Student: This site on 50S ribosomal protein L7ae mixes greasy side chains, charged ones and the backbone of a strand. How does a nanobody cover the nonpolar parts while leaving the polar groups with partners?

The target sequence is MNDQKLASLLGLAQKAGKIASGELSVEKAVKSGKARLIIIASDSSDGTKKKYRDMSQYYQVPLHEVLTKQQLGNCIGKEYRAALTIVDKGFSNAVLKALMQ

The starting nanobody is QVQLQESGGGSVQAGGSLKLSCAASGRTTNFAFMGWFRQAPGQDREFVATILRDGTPIYADSVKGRFTISRDNAKNTGYLQMNSLKPEDTAVYYCAALESVVLVGRESYPYWGQGTQVTVSS

Predicted starting complex, target first:
Amino acid sequence: MNDQKLASLLGLAQKAGKIASGELSVEKAVKSGKARLIIIASDSSDGTKKKYRDMSQYYQVPLHEVLTKQQLGNCIGKEYRAALTIVDKGFSNAVLKALMQ
Amino acid sequence: QVQLQESGGGSVQAGGSLKLSCAASGRTTNFAFMGWFRQAPGQDREFVATILRDGTPIYADSVKGRFTISRDNAKNTGYLQMNSLKPEDTAVYYCAALESVVLVGRESYPYWGQGTQVTVSS
């Protein structure tokens, strides 16, 4: 249930141009202070998870692990993605609310 | 070791107001999220509101516009101002805190208070 709502919100954020996806784009958004929430796929490698968890801790950007790489890519109309980030406060807050419920 | 202590609960008539406080003490008190959940008898705990370290509030739809969450980082204390209270708001209110931004979500809250009763009579 929450995964379906999350996928829908990510799709809307992508349509609005508020998603950065892929390793380089997420890194850039985090380091520049634009990233509001990082989402990584649950089936990402341990190395990938560690990279983004370390980035989340260092830059103090909230992080959640959910869905598969295929599901994350599909949410935003792309092939599989290990990571994406929301670069808009409104969409990030909507996702955080869904994660709290 | 971290402890959360709620205060400010009580009984009030519909339309009234109450202000809850949550004082945090212990080794880790600069929480990424401080929040409130509530539980009515026979119901699951439901999310009420949370506030991020930077002051950004997030509210459940059922309380938005009536409740105001805030925090004072210097005092390690969170607050929930509850206005226009309804009988449906009757519940035990729990303060909860999440110290890290990593792996955020409902199930990630490791620290909880004992709860404070809020009763709203019609």

Tutor: That takes a match of shape and chemistry. All structures and outcomes here come from a predictive model, and none is an experimental measurement. Residues are numbered sequentially along each chain, without an antibody numbering scheme. Each step edits the binder and is compared with the best design so far.

Student: What happens with T56L in CDR2 and Y109L in CDR3?

Tutor: The pair scores far below the start. Binder T56 hydrogen-bonds to target K89 and rests against it, while binder Y109 lies against target M100. Neither leucine keeps a steady contact. A hydroxyl and an aromatic ring disappear together, so either loss could be responsible.

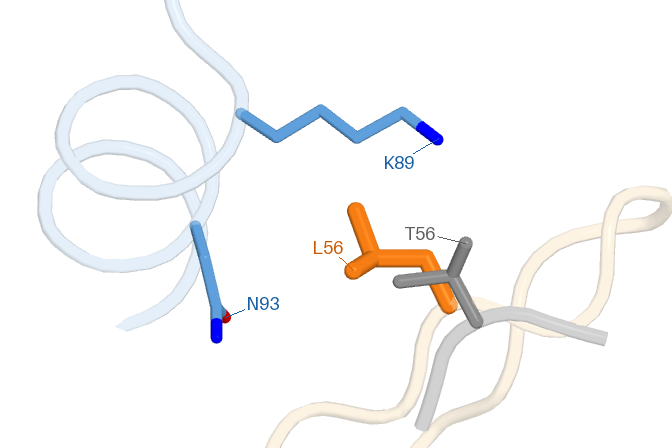
T56L near target K89 and N93, with the old side chain gray, the new one orange and target residues blue. Dashes in these pictures mark polar contacts in a single prediction; some don't hold up in repeat predictions, and the text doesn't count them.

Student: And R53A, in CDR2?

Tutor: It scores level with the start, which we keep. Binder R53 hydrogen-bonds to target Q60, and alanine cannot. That bond seems to be worth little, perhaps because water is an equally good partner.

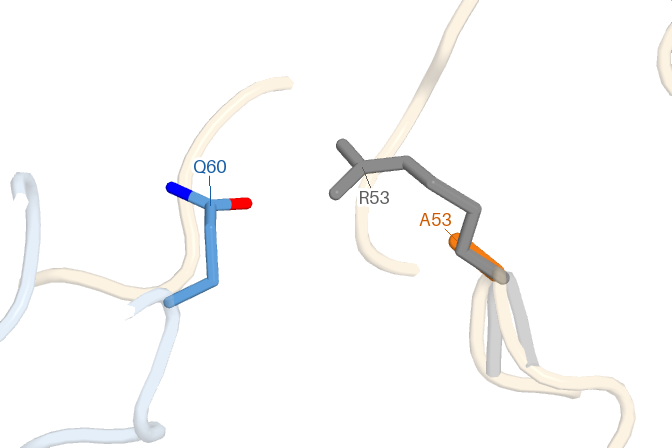
R53A beside target Q60.

Student: What about G105S with R106L, both in CDR3?

Tutor: Predicted binding hardly moves, so neither is kept. Binder position 105 only grazes the target with either residue. L106 gives up the arginine's packing against target M100 but retains the backbone hydrogen bond to target L99, which needs no particular side chain.

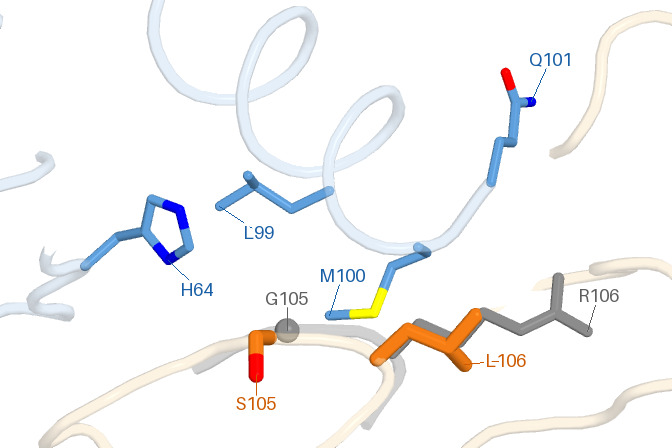
R106L and G105S with target H64, L99, M100 and Q101.

Student: How does F33N in CDR1 fare?

Tutor: It is far less likely to bind, by the model. Binder F33 sits against target M100, and aromatic rings pair well with methionine's sulfur and methyl group. The smaller, polar asparagine makes no lasting contact. Binder V101 and V104 also slip off target P62, suggesting that the ring helps seat CDR3.

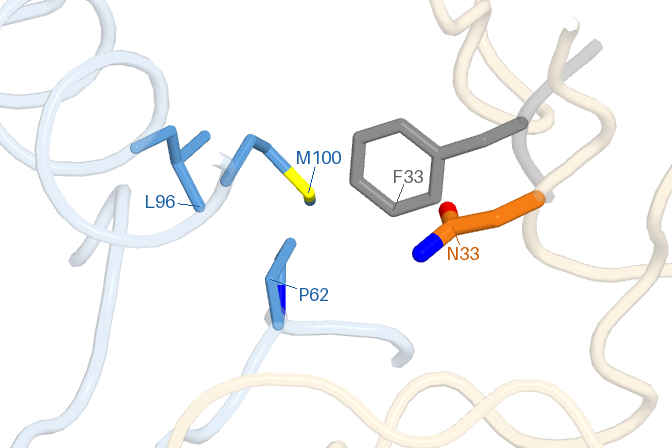
F33N with target P62, L96 and M100.

Student: Suppose we make T56N.

Tutor: That scores above the start and becomes the best design so far. Binder N56 still leans on target K89, but its hydrogen bond goes to target N93 on the same helix. Two amides can each donate and accept, which may explain the gain. Binder F33 now touches target P62 too.

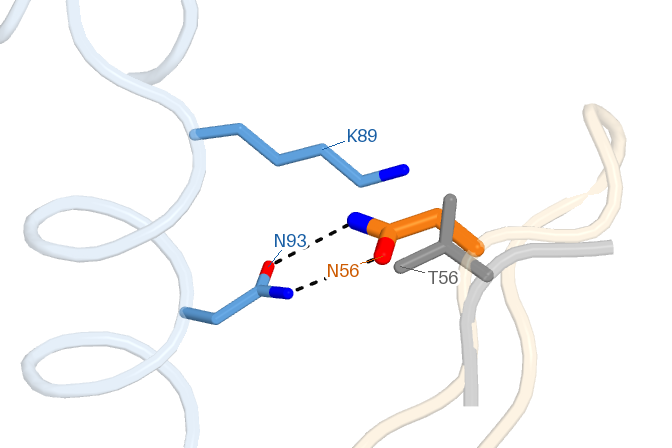
T56N beside target K89 and N93.

Student: With N56 in place, what do L52F and I58Y do in CDR2?

Tutor: They score far below the best design so far. Binder F52 reaches target Q60 and P62, where leucine only brushed P62. But Y58 keeps just target N93 and L96 of the isoleucine's partners, dropping K97, and binder N56 loses its hold on K89 and N93. The added bulk may displace the loop, though we cannot say through which ring.

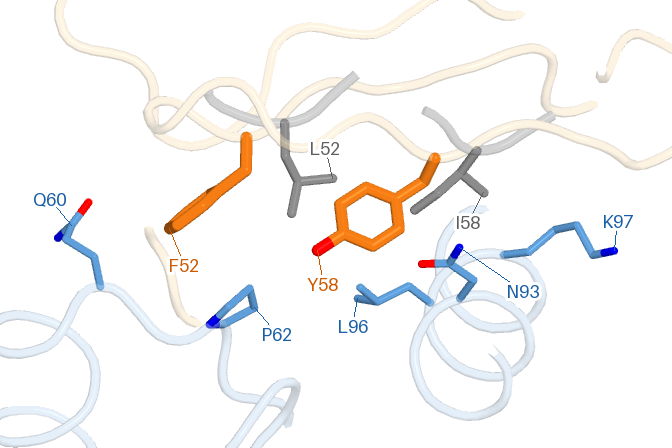
I58Y and L52F with target Q60, P62, N93, L96 and K97.

Student: How about N56Q together with V102D in CDR3?

Tutor: By the model, this design is much less likely to bind. Binder Q56 preserves the contact with target K89 and the hydrogen bond to N93. Binder V102 nestles against target R53 and Q57, whereas aspartate only skims them, despite the arginine's opposite charge. Lost packing at 102 is the likelier cause, but the edits are not separated.

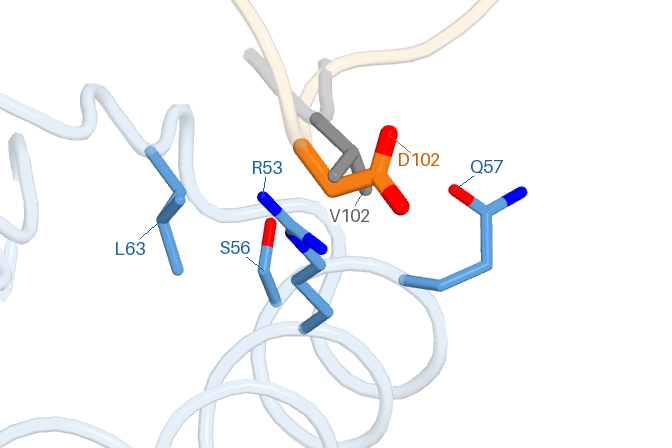
V102D with target R53, S56, Q57 and L63.

Student: And F33I with V102W?

Tutor: Together they score far below the best design so far. Binder I33 loses the ring's contacts with target P62 and M100. Binder W102 touches target R53 and L63 but leaves Q57, and binder V104 loses its backbone hydrogen bond to L63. Both the missing ring and the oversized one could contribute.

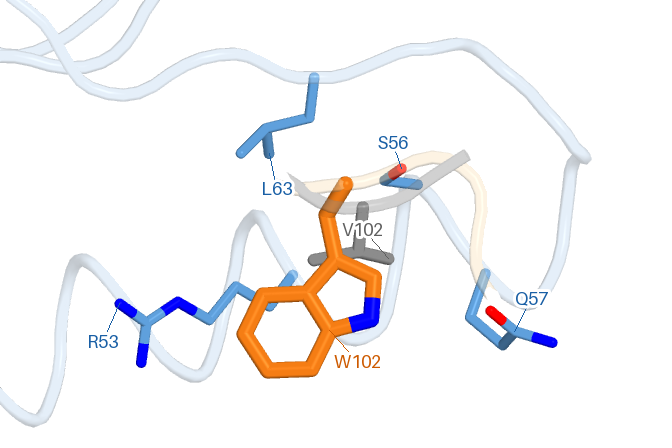
V102W with target R53, S56, Q57 and L63.

Student: What does F33V do alone?

Tutor: It is less likely to bind, by the model. Binder V33 holds neither target P62 nor M100, and binder N56 comes off target K89. Asparagine, isoleucine and valine all lose contact here, so being nonpolar seems insufficient without phenylalanine's reach and flat face.

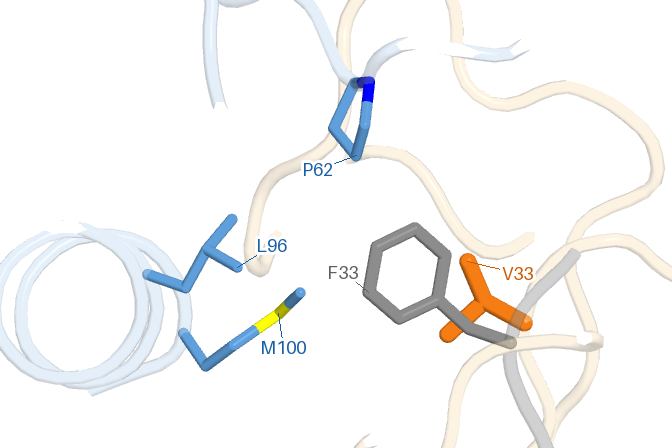
F33V with target P62, L96 and M100.

Student: Where do L103D and G105S leave us?

Tutor: They score above the best design so far, and both are carried forward. Binder L103 rests on target E65. Aspartate keeps the backbone hydrogen bond to target L63 and forms a salt bridge with target R53, although it lies near the like charge of E65. Binder S105, like glycine, only brushes the target. The bridge is a tempting explanation, but this step does not isolate it.

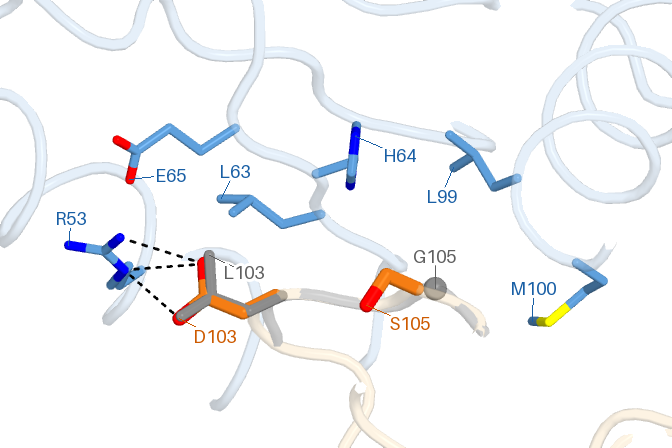
L103D and G105S with target R53, L63, H64, E65, L99 and M100.

Student: What comes of Y109G?

Tutor: It is far less likely to bind, by the model, which cannot place it on the target with confidence. Glycine removes the ring that lies against target M100 and makes the backbone more flexible. Either could matter, and there are no reliable new contacts to read.

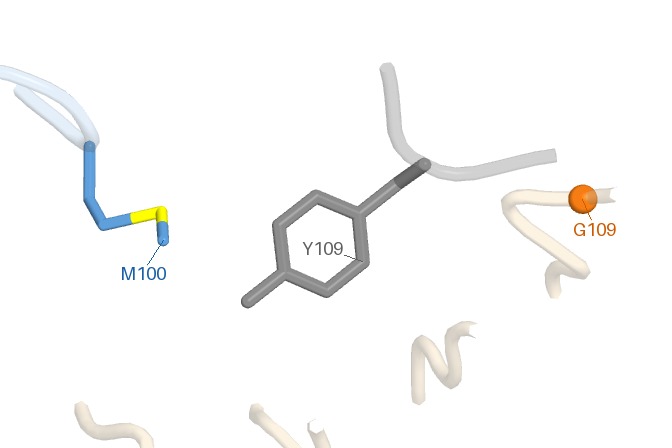
Y109G near target M100, with the variant laid onto the earlier design's pose.

Student: And S105Y with R106T?

Tutor: That combination scores below the best design so far. Binder Y105 gains real contact with target H64. Binder T106 still touches target M100, but loses the arginine's hydrogen bonds to the backbones of L99 and M100. Either edit might shift the loop enough to break them.

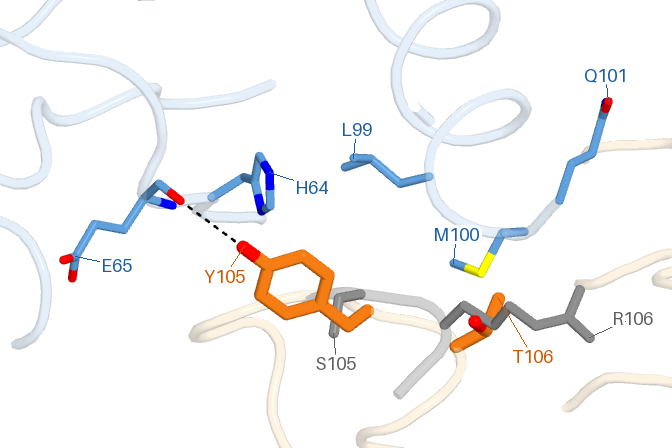
R106T and S105Y with target H64, E65, L99, M100 and Q101.

Student: What about P110E, toward the end of CDR3?

Tutor: The model finds it more likely to bind, and it becomes the best design so far. Neither proline nor glutamate makes steady contact with the target, so the contacts do not explain this. A change in loop shape or overall charge is only a guess.

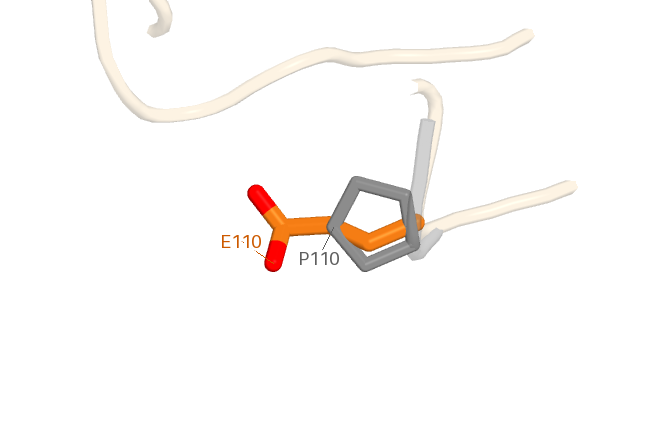
P110E, with no target residue close enough to be drawn.

Student: How do R53Y and Y109F compare with that?

Tutor: They score about level and are not kept. Binder Y53 drops the hydrogen bond to target Q60. Binder F109 lies on target M100 as tyrosine does, suggesting that the ring matters more than the hydroxyl. Binder D103 also loses its salt bridge and its backbone bond to target L63, without evident cost.

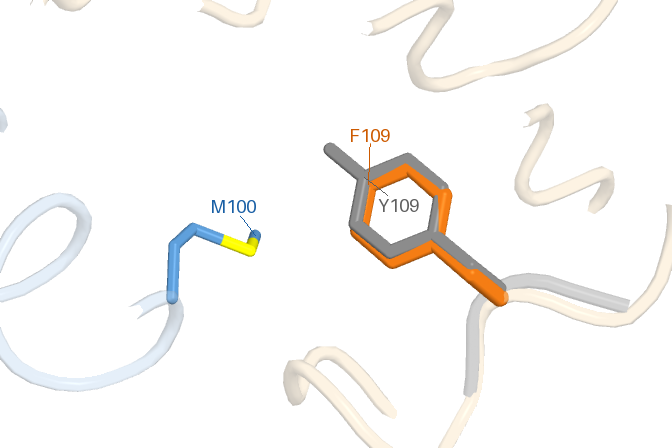
Y109F beside target M100.

Student: What if we combine R53S and D103S?

Tutor: The design is about as likely to bind, by the model, so we stay put. Binder S53 lets go of target Q60. Binder S103 gives up the bridge to target R53 and only grazes L63, but it also removes the like charge near E65. Those effects may offset each other, or all be small.

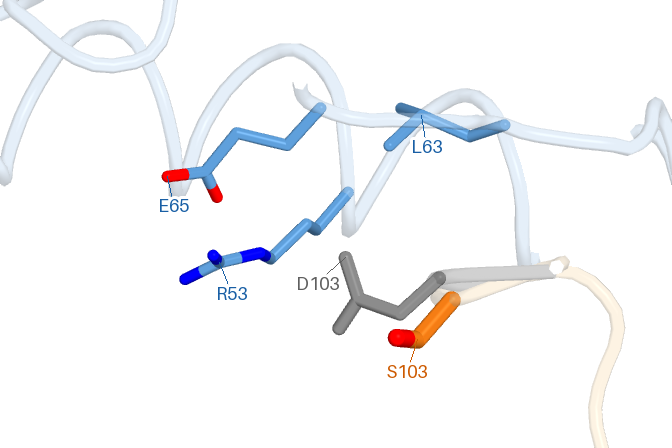
D103S with target R53, L63 and E65.

Student: And R106V alone?

Tutor: It scores on a par with the best design so far, which stands. Binder V106 retains the backbone bond to target L99 and packs against M100, losing the arginine's hydrogen bond to the M100 backbone. Binder D103 again loses its bridge and backbone bond. Position 106 apparently needs no positive charge.

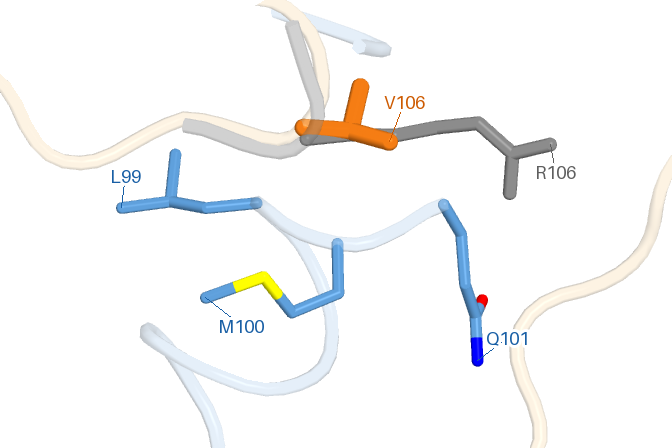
R106V with target L99, M100 and Q101.

Student: What happens with R53K and D103S?

Tutor: Predicted binding is essentially unchanged, and neither is adopted. Binder K53 keeps the charge but only brushes target Q60. Binder S103 again lacks the bridge to target R53, while binder T50 picks up contact with M100. The bridge looks dispensable, so it is a doubtful explanation for the earlier gain.

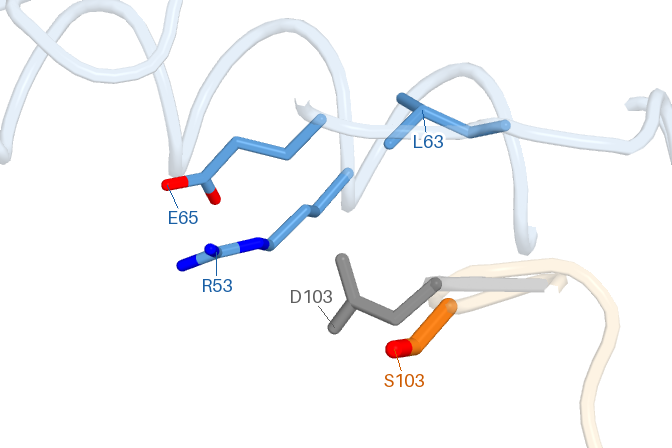
D103S, here paired with R53K, near target R53, L63 and E65.

Student: And R53S by itself?

Tutor: It also scores level and is left out. Binder S53 loses the hydrogen bond to target Q60, as alanine does. Since this edit is neutral both alone and with D103S, that serine at 103 is probably close to neutral too.

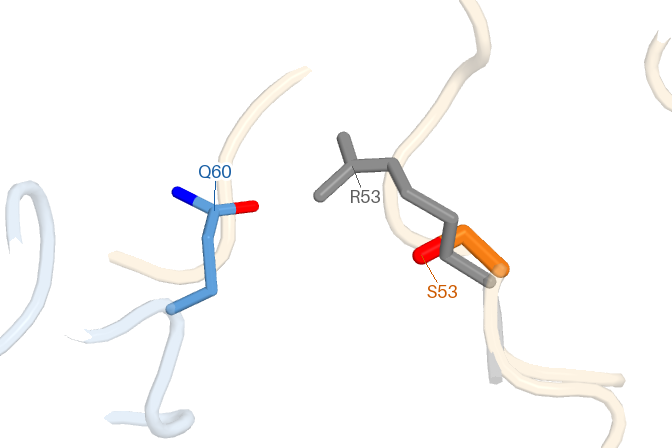
R53S beside target Q60.

Student: What does I58Q do?

Tutor: It is much less likely to bind, by the model, and yields no trustworthy placement on the target. Binder I58 fits against target N93, L96 and K97 along a helix. A flexible, polar glutamine plausibly covers that leucine and the lysine's carbon chain less well than a compact, branched hydrocarbon.

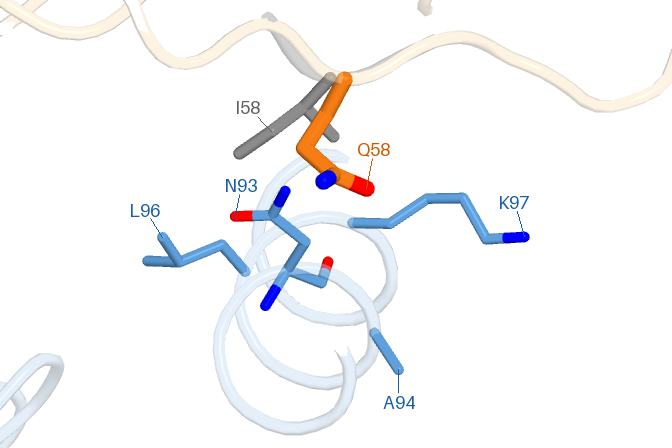
I58Q with target N93, A94, L96 and K97, the variant laid onto the earlier design's pose.

Student: Which design comes out best overall?

Tutor: The one carrying T56N, L103D, G105S and P110E. It scores far above the start, and its interface is predicted with confidence.

Its sequence is QVQLQESGGGSVQAGGSLKLSCAASGRTTNFAFMGWFRQAPGQDREFVATILRDGNPIYADSVKGRFTISRDNAKNTGYLQMNSLKPEDTAVYYCAALESVVDVSRESYEYWGQGTQVTVSS

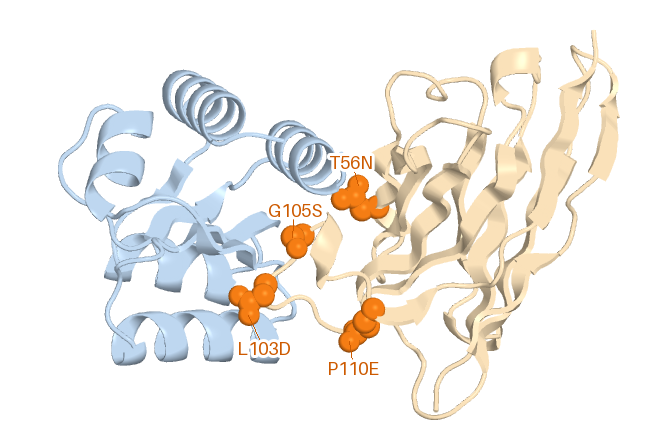
The whole final complex, with the target pale blue, the binder pale orange and side chains that differ from the start as orange spheres.

Student: So what does this target want from a binder?

Tutor: The predictions favor aromatic rings around target M100, with phenylalanine at binder 33 and tyrosine or phenylalanine at 109. They favor isoleucine at 58 against target L96 and K97, and asparagine at 56 beside target N93. Valine at 102 also looks preferable, though its replacements come only in pairs of edits.

In the best design, binder V101, D103 and V104 form backbone hydrogen bonds with target L63, and R106 forms one with L99. In the framework, F47 touches target M100 and D61 forms a salt bridge with K97, though neither is tested by an edit. Binder 53 accepts varied side chains, and 106 accepts leucine or valine. The predictions favor D103 and S105 as a pair without requiring the salt bridge, and E110 for reasons the contacts leave open.

They argue against removing the rings at 33 or 109 and against glutamine at 58. Less certainly, they discourage added bulk at 52 and 58, and either charge or bulk at 102.